Mutating a minibinder against a DUF3168 domain-containing protein

The target is a DUF3168 domain-containing protein, or possibly one domain of it. Its site spans helices, strands and loops, and offers a mix of hydrophobic side chains, charged groups and exposed backbone.

Target sequence: MIDLPIFPVLKANAAVVALLESNGILRAYSFGIAPDNPQPPYVTWQIVGGDPYNELDDVPSCDRVDVQIDVYAMDDDVVSEVAKAVRNAIETECYVTRYGNQDKDPVTGMPHYSFDVSWHVNR

Starting minibinder, 65 residues: SMAEEEFKKLMLRYKKEKTEEVKKAIRKVYRENRFTIKEAERLLKELRPELDYDDMNEILDVATQ

Backbone model:
Amino acid sequence: MIDLPIFPVLKANAAVVALLESNGILRAYSFGIAPDNPQPPYVTWQIVGGDPYNELDDVPSCDRVDVQIDVYAMDDDVVSEVAKAVRNAIETECYVTRYGNQDKDPVTGMPHYSFDVSWHVNR
Amino acid sequence: SMAEEEFKKLMLRYKKEKTEEVKKAIRKVYRENRFTIKEAERLLKELRPELDYDDMNEILDVATQ
Repeated sequence: MIDLPIFPVLKANAAVVALLESNGILRAYSFGIAPDNPQPPYVTWQIVGGDPYNELDDVPSCDRVDVQIDVYAMDDDVVSEVAKAVRNAIETECYVTRYGNQDKDPVTGMPHYSFDVSWHVNR
Repeated sequence: SMAEEEFKKLMLRYKKEKTEEVKKAIRKVYRENRFTIKEAERLLKELRPELDYDDMNEILDVATQ
């Protein structure tokens, strides 16, 4: 069982909403839900570790889930601002395990920043 | 599949009523049929545009709790 309330935490945060919400819709997506060409700025997340469906035993149904968070915007300053707002919104629920470099995404050509968090799950 | 159709019906019902009974049903179908996150994401995208992106994110969160 995964208890990963990342979307509700982001939607409830005023700083995140101010940066990412348009017309009542927050531009924050689980990776596989995201539109093909999301309007920047936007954020995606995906689980990269802590697989809840390991069939070998119950141990990989663990107390944490590893999540990659990706931030995209048209401007490096906006990327940094969004990344800070997202981290501040979630930091009571998780901790950062990897700080990425800010770069230009080769697919979209947009400024991009990625970081990983370890999210605590209730068992 | 029939399991996928049942899941999509619950997803649409969740948009109309966000009760604990509907949430519980979503979690049950997800677990019993061993849906993956990728499968759930695909099924949610099939329900665009009736589900908006906030709906999709919320339902995915409920299913995986």

All structures and binding outcomes here are computed, and none is measured in an experiment. Each mutant is made from and compared with the working design, the best one so far. Mutations are always in the binder, and target residues are identified as such.

1. What does Y30->F, in helix 2, do to binding?

Prediction: Predicted binding is weaker. Y30 rests against target Y53, whereas the mutant cannot be placed reliably on the target. Phenylalanine keeps the ring and drops only the hydroxyl, which has no hydrogen bond to the target, so the contacts do not explain the loss. The working design is unchanged.

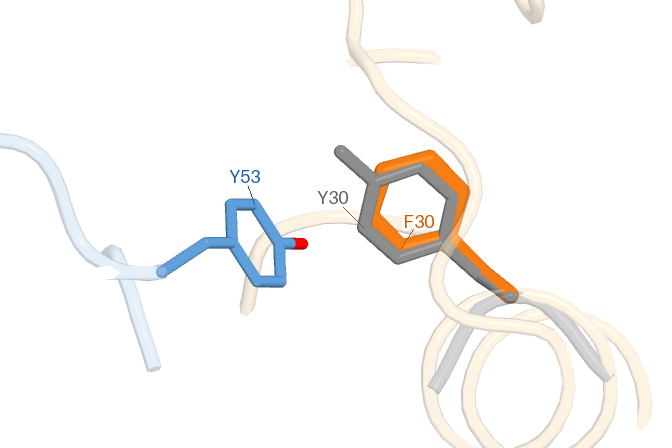
Y30->F overlaid on the earlier pose near target Y53, with the old side chain gray, the new one orange and the target blue. These views use one predicted model apiece and draw its polar contacts as dashes; only those that persist from model to model count as bonds in the text.

2. How do R34->N, in a loop, and Y53->Q, in helix 4, fare together?

Prediction: The pair is predicted to be very damaging and is dropped. R34 has no lasting target contact, while binder Y53 lies against target Y29, I33 and P35. The mutant has no dependable binding mode. Trading a broad aromatic face for a flexible amide is the likelier cause, although the mutations are not tested separately.

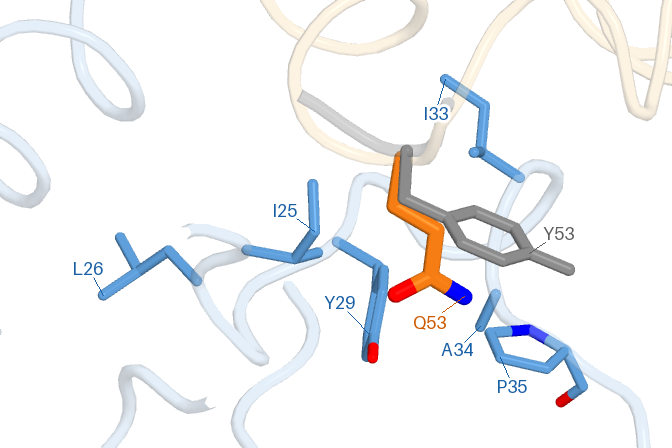
Y53->Q overlaid on the earlier pose, with target Y29, I33 and P35.

3. What follows from K18->P, in a loop?

Prediction: Predicted affinity rises, and P18 enters the working design. Neither lysine nor proline is in steady contact with the target here, and elsewhere binder E58 loses its packing against target F7. Proline restricts the backbone and may steady the loop, but the contacts themselves offer no reason for the gain.

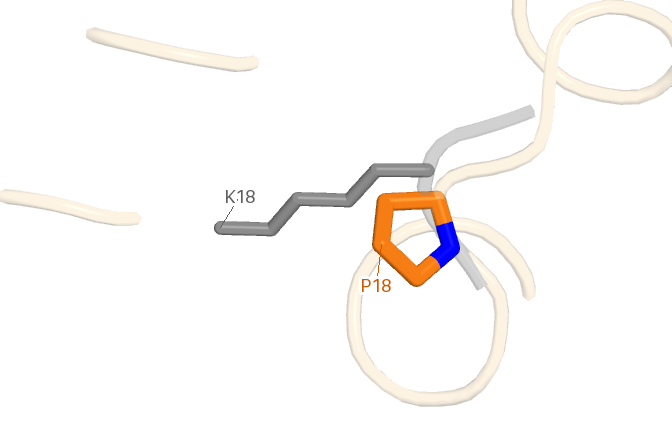
K18->P, with no target residue near enough to be drawn.

4. Does R31->S, in helix 2, help or hurt?

Prediction: It is expected to hurt, so R31 stays. Arginine only grazes target M1, and serine makes no lasting contact. Elsewhere, binder K45 loses a hydrogen bond to the backbone of target A34, although a close approach of like charges, binder D61 and target D3, also disappears. The cost may be indirect, through a shift in how the binder sits.

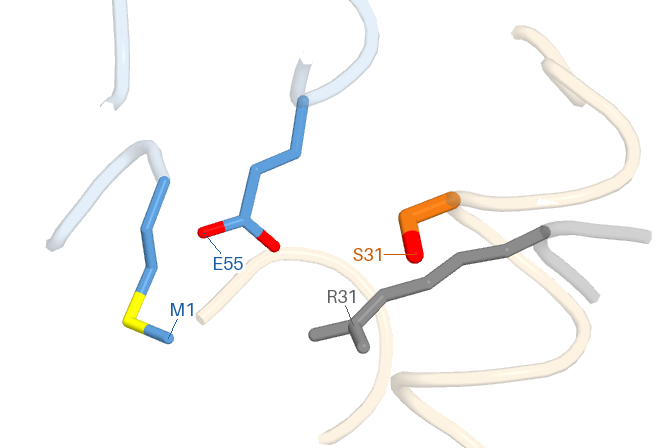
R31->S, with target M1 and E55.

5. What happens with D52->M, in the loop before helix 4?

Prediction: Predicted affinity falls sharply, and D52 is retained. Aspartate sits against target I25, and with methionine the binder's placement becomes uncertain. A hydrophobic neighbour might seem to suit methionine, but an aspartate just before a helix often caps its first turn. Losing such a role could unsettle helix 4.

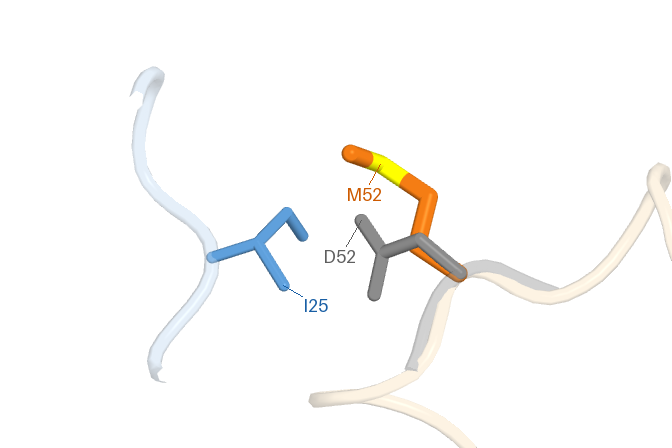
D52->M beside target I25.

6. How does the design respond to D54->S, early in helix 4?

Prediction: The modelled interface deteriorates badly, and the mutant is set aside. D54 forms a salt bridge with target K11, hydrogen-bonds to the backbone of target L26 and touches target F7 and I25. The mutant finds no convincing position. Serine's loss of charge and reach probably outweighs any relief of repulsion from nearby target E21.

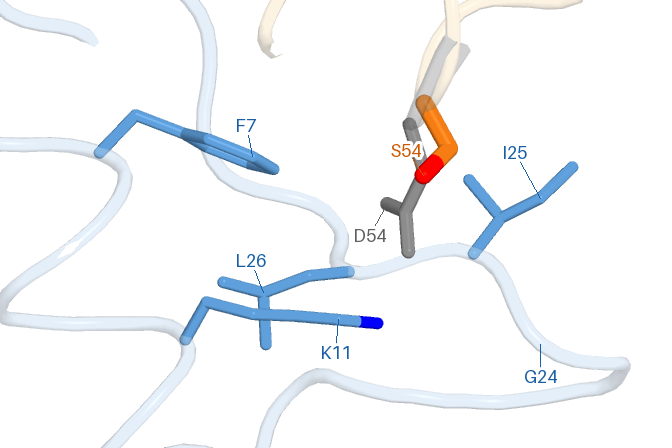
D54->S among target F7, K11, I25 and L26.

7. What is the effect of T64->I, near the end of helix 4?

Prediction: The mutation is predicted to be advantageous and is carried forward. T64 hydrogen-bonds to the backbone of target I2, and I64 makes that link through its own backbone, so no hydroxyl is needed. Isoleucine may suit the hydrophobic start of the target chain, though no new packing appears to confirm this.

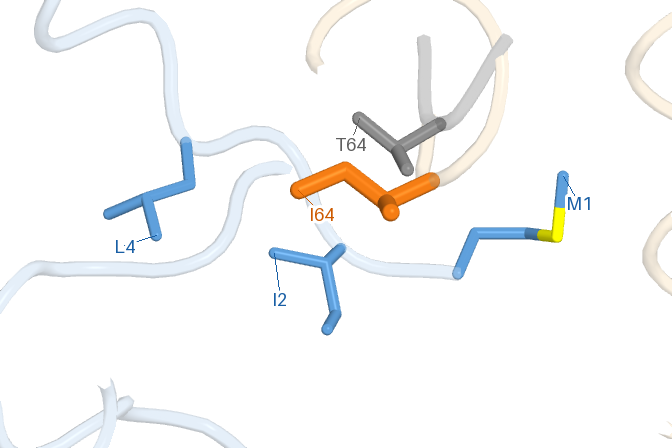
T64->I, with target M1, I2 and L4.

8. What comes of combining D52->T and D54->F, around the start of helix 4?

Prediction: Predicted binding is much weaker, and neither mutation is kept. Both aspartates touch target I25, and D54 also bonds to target K11 and L26. The mutant's position is unresolved. Phenylalanine cannot replace those polar links, even with aromatic target F7 nearby, but the change at 52 may share the blame.

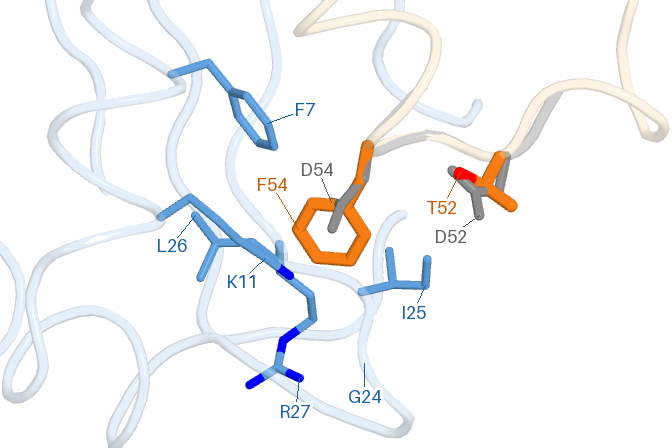
D52->T and D54->F overlaid on the earlier pose, with target F7, K11, I25 and L26.

9. How does a mutant with R34->Y and Y53->M compare?

Prediction: It is expected to bind far more weakly and is discarded. R34 now hydrogen-bonds to the backbone of target E55, and binder Y53 still covers target Y29, I33 and P35. No reliable complex emerges for the mutant. Methionine is hydrophobic but lacks a flat ring, which may matter here, as may the loss of the arginine.

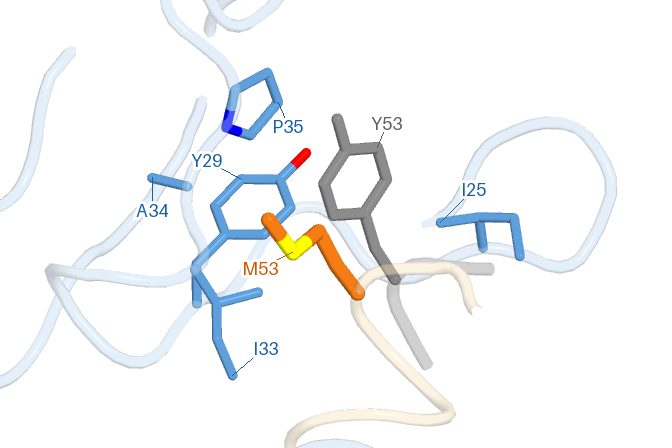
Y53->M overlaid on the earlier pose, near target Y29, I33 and P35.

10. What does N57->M do in the middle of helix 4?

Prediction: Predicted affinity falls steeply, so N57 stays. Asparagine nestles against target F7 and W45 and hydrogen-bonds to the backbone of target A28 and S30. Methionine keeps that packing and adds target Y29, S30 and I33, but loses the hydrogen bonds. The extra contact apparently cannot pay for covering backbone groups without offering them a polar partner.

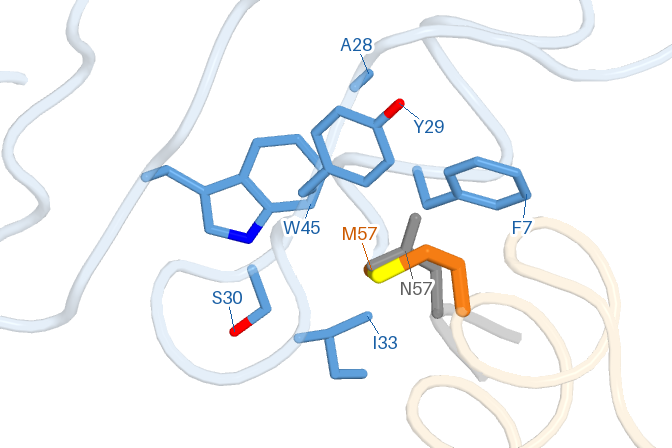
N57->M among target F7, A28, Y29, S30, I33 and W45.

11. What results from K45->H, in helix 3, with E58->W, in helix 4?

Prediction: The combination is expected to hurt greatly and is not adopted. K45 lies along target I33 and hydrogen-bonds to the backbone of target A34, while E58 just brushes target F7. The mutant cannot be positioned with confidence. Histidine may be too short or tryptophan too bulky, and this pair cannot tell the two apart.

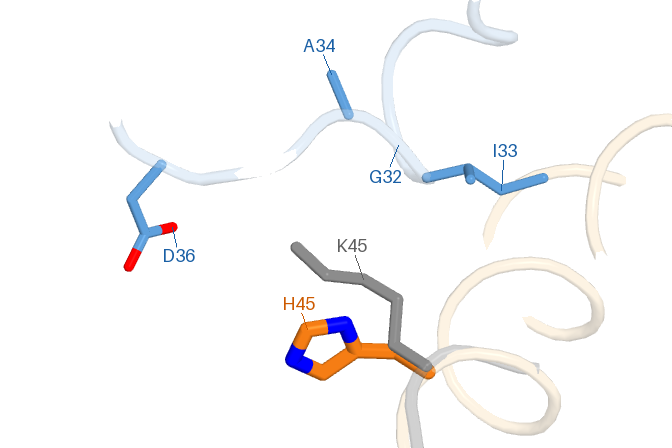
K45->H overlaid on the earlier pose, with target G32, I33, A34 and D36.

12. How does N57->F fare?

Prediction: It is predicted to be severely damaging, and N57 again remains. A ring might be thought to suit target F7 and W45, yet no trustworthy binding mode is found. Like methionine, phenylalanine cannot reproduce the amide's bonds to the backbone of target A28 and S30, and its bulk may also crowd the site.

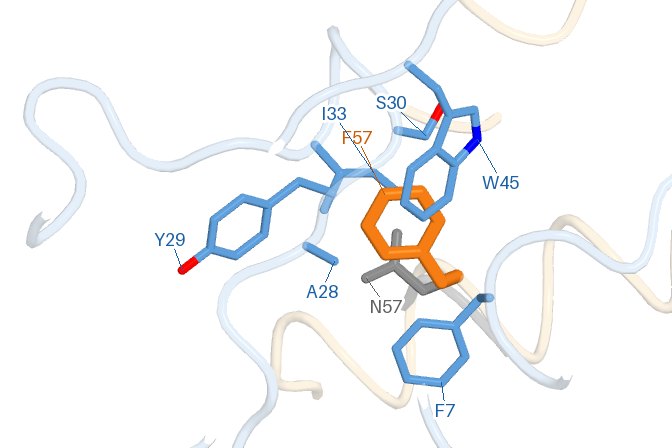
N57->F overlaid on the earlier pose, with target F7, A28, S30 and W45.

13. Does E41->N, in helix 3, alter binding?

Prediction: Predicted binding is far weaker, so E41 is kept. Glutamate hydrogen-bonds to target S30 and the backbone of target G32, while lying against target G32 and I33. With asparagine the placement is doubtful. Though still polar, it is shorter and uncharged, and probably cannot engage the same groups.

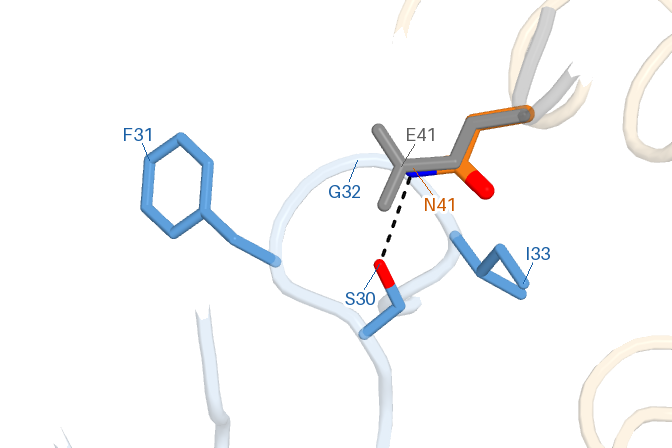
E41->N beside target S30, F31, G32 and I33.

14. What happens when Y30->F is paired with D55->E, in helix 4?

Prediction: The modelled interface improves greatly, and both mutations join the working design. F30 meets target Y53 as the tyrosine does, and binder position 55 has no steady target contact before or after. The changes lie elsewhere: binder I37 gains packing against target Y53, K45 gains a salt bridge with target D36, and the I64 backbone hydrogen-bonds to target Y53, while binder D61 leaves target P8. This suggests that the binder settles differently. Since Y30->F alone is predicted to hurt the starting design and D55->E is never tried alone, neither can take sole credit.

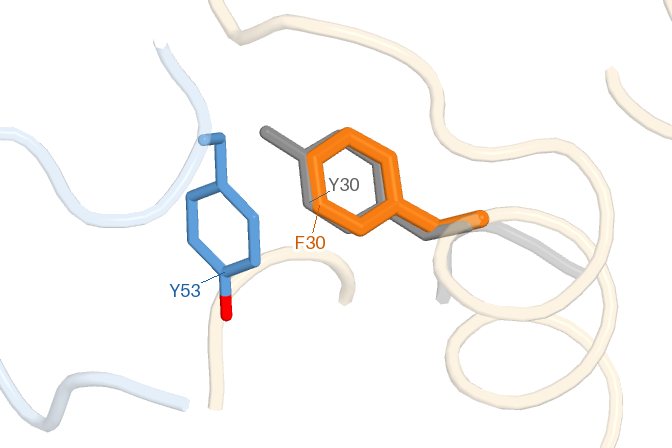
Y30->F beside target Y53.

15. What is the outcome of K45->Y, in helix 3?

Prediction: A large fall in affinity is predicted, and K45 stays. Tyrosine preserves the contact with target I33 but gives up the hydrogen bond to target A34 and the salt bridge with target D36. Elsewhere, binder I64 loses packing against target I2, D54 nears the like charge of target E21, and D61 regains target P8. Lysine's charged tip seems to matter beyond the packing of its stem.

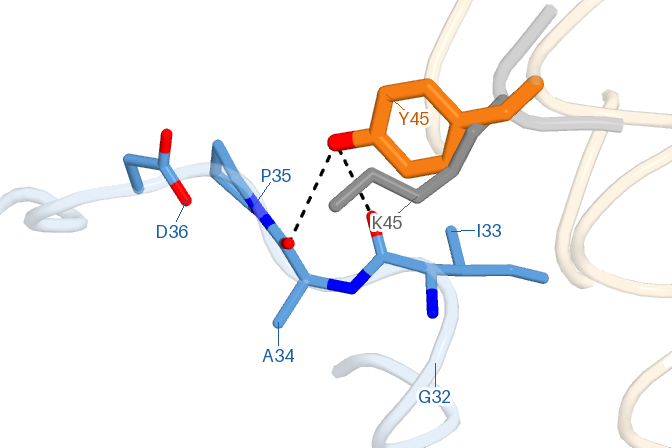
K45->Y, with target I33, A34, P35 and D36.

16. How does E41->D compare with the working design?

Prediction: It is expected to hurt badly and is rejected. Aspartate keeps the charge but is one methylene shorter, and the mutant has no well-defined place on the target. Together with E41->N, this suggests that reaching target S30 and G32 takes the length of glutamate.

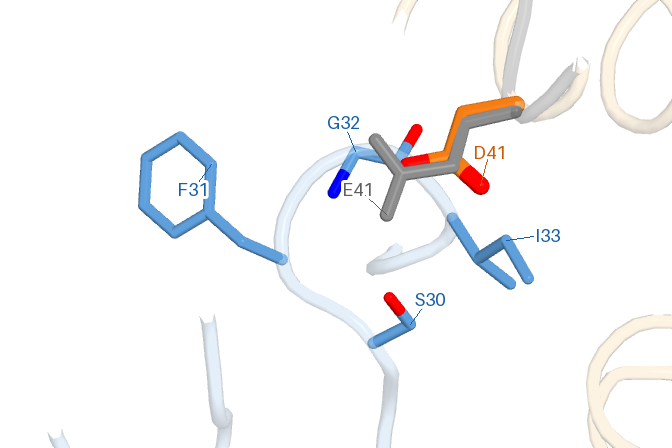
E41->D overlaid on the earlier pose, with target S30, F31, G32 and I33.

17. What does L60->I do in helix 4?

Prediction: The modelled interface deteriorates markedly, so L60 is retained. Leucine presses against target I33, whereas isoleucine loses that contact and only skims target S30. Renewed contact between binder D61 and target P8 does not compensate. The isomers are equal in size, but isoleucine branches closer to the backbone, which probably suits both this surface and the helix less well.

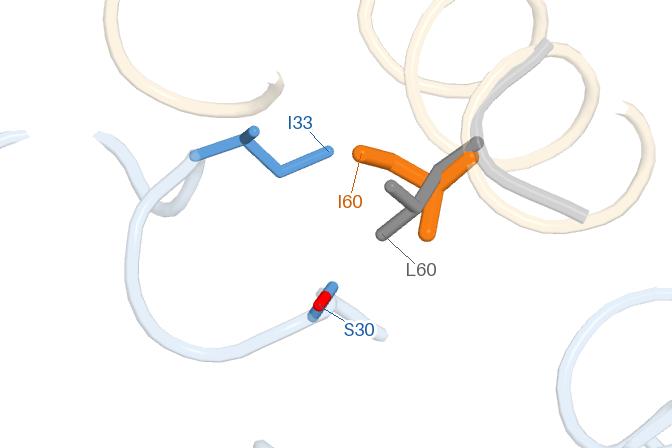
L60->I near target S30 and I33.

18. How do D52->I and D54->E behave together?

Prediction: Predicted binding is much weaker, and both aspartates stay. Their contacts with target I25, and the bonds from D54 to target K11 and L26, give way to an uncertain arrangement. Glutamate retains the charge but may overshoot its partners, and isoleucine cannot cap a helix with its side chain. Either could be responsible.

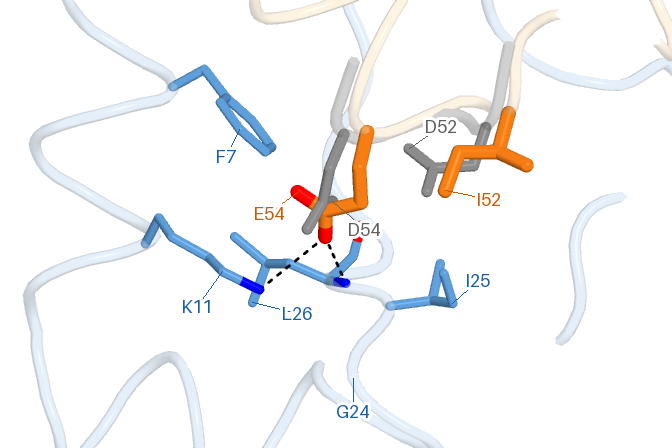
D52->I and D54->E, with target F7, K11, I25 and L26.

19. What follows from Y53->A with M56->A, both in helix 4?

Prediction: The pair is predicted to be highly damaging, leaving the working design as it is. Binder Y53 and M56 both touch target I33, and the tyrosine also reaches target Y29 and P35. The mutant cannot be seated reliably. The alanines probably leave this hydrophobic patch uncovered, though the share of each is unknown.

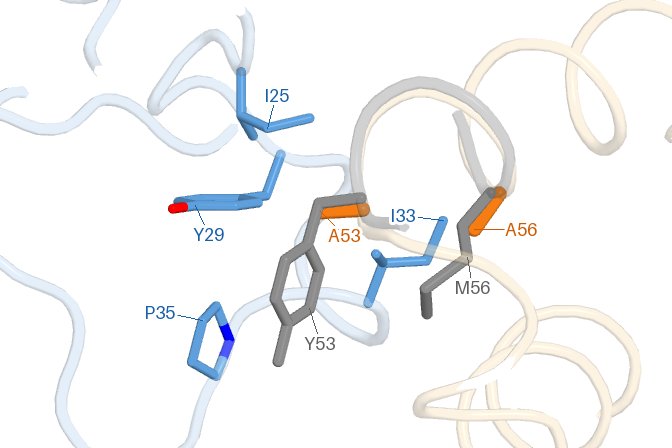
Y53->A and M56->A overlaid on the earlier pose, with target Y29, I33 and P35.

The best design overall is mutant 14, which carries K18->P, Y30->F, D55->E and T64->I. Its predicted binding is far stronger than that of the start, and its interface is modelled with confidence.

Final sequence: SMAEEEFKKLMLRYKKEPTEEVKKAIRKVFRENRFTIKEAERLLKELRPELDYDEMNEILDVAIQ

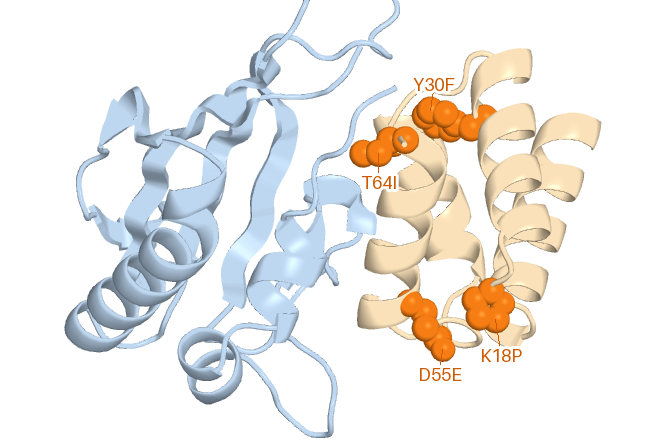
The whole final complex, with the target pale blue, the binder pale orange and the side chains that differ from the start as orange spheres.

The predictions favor a binder that surrounds target I33 with hydrophobic surface from helices 3 and 4 while giving the nearby target backbone well-placed polar partners. Single mutations make the clearest case for a long glutamate at 41 to reach target S30 and G32, lysine at 45 for target A34 and D36, aspartate at 52 beside target I25, aspartate at 54 for target K11 and L26, asparagine at 57 for target A28 and S30, and leucine at 60 against target I33. Tyrosine at binder position 53 and methionine at 56 also appear preferred, on the evidence of double mutants only.

Around this core, the predictions favor proline at 18, arginine at 31, isoleucine at 64, and F30 together with E55 in the binder. They argue against trading hydrogen bonds or salt bridges for hydrophobic bulk, shortening the side chains that reach the target backbone, and assuming that a similar residue will serve, since even E41->D and L60->I carry large predicted costs.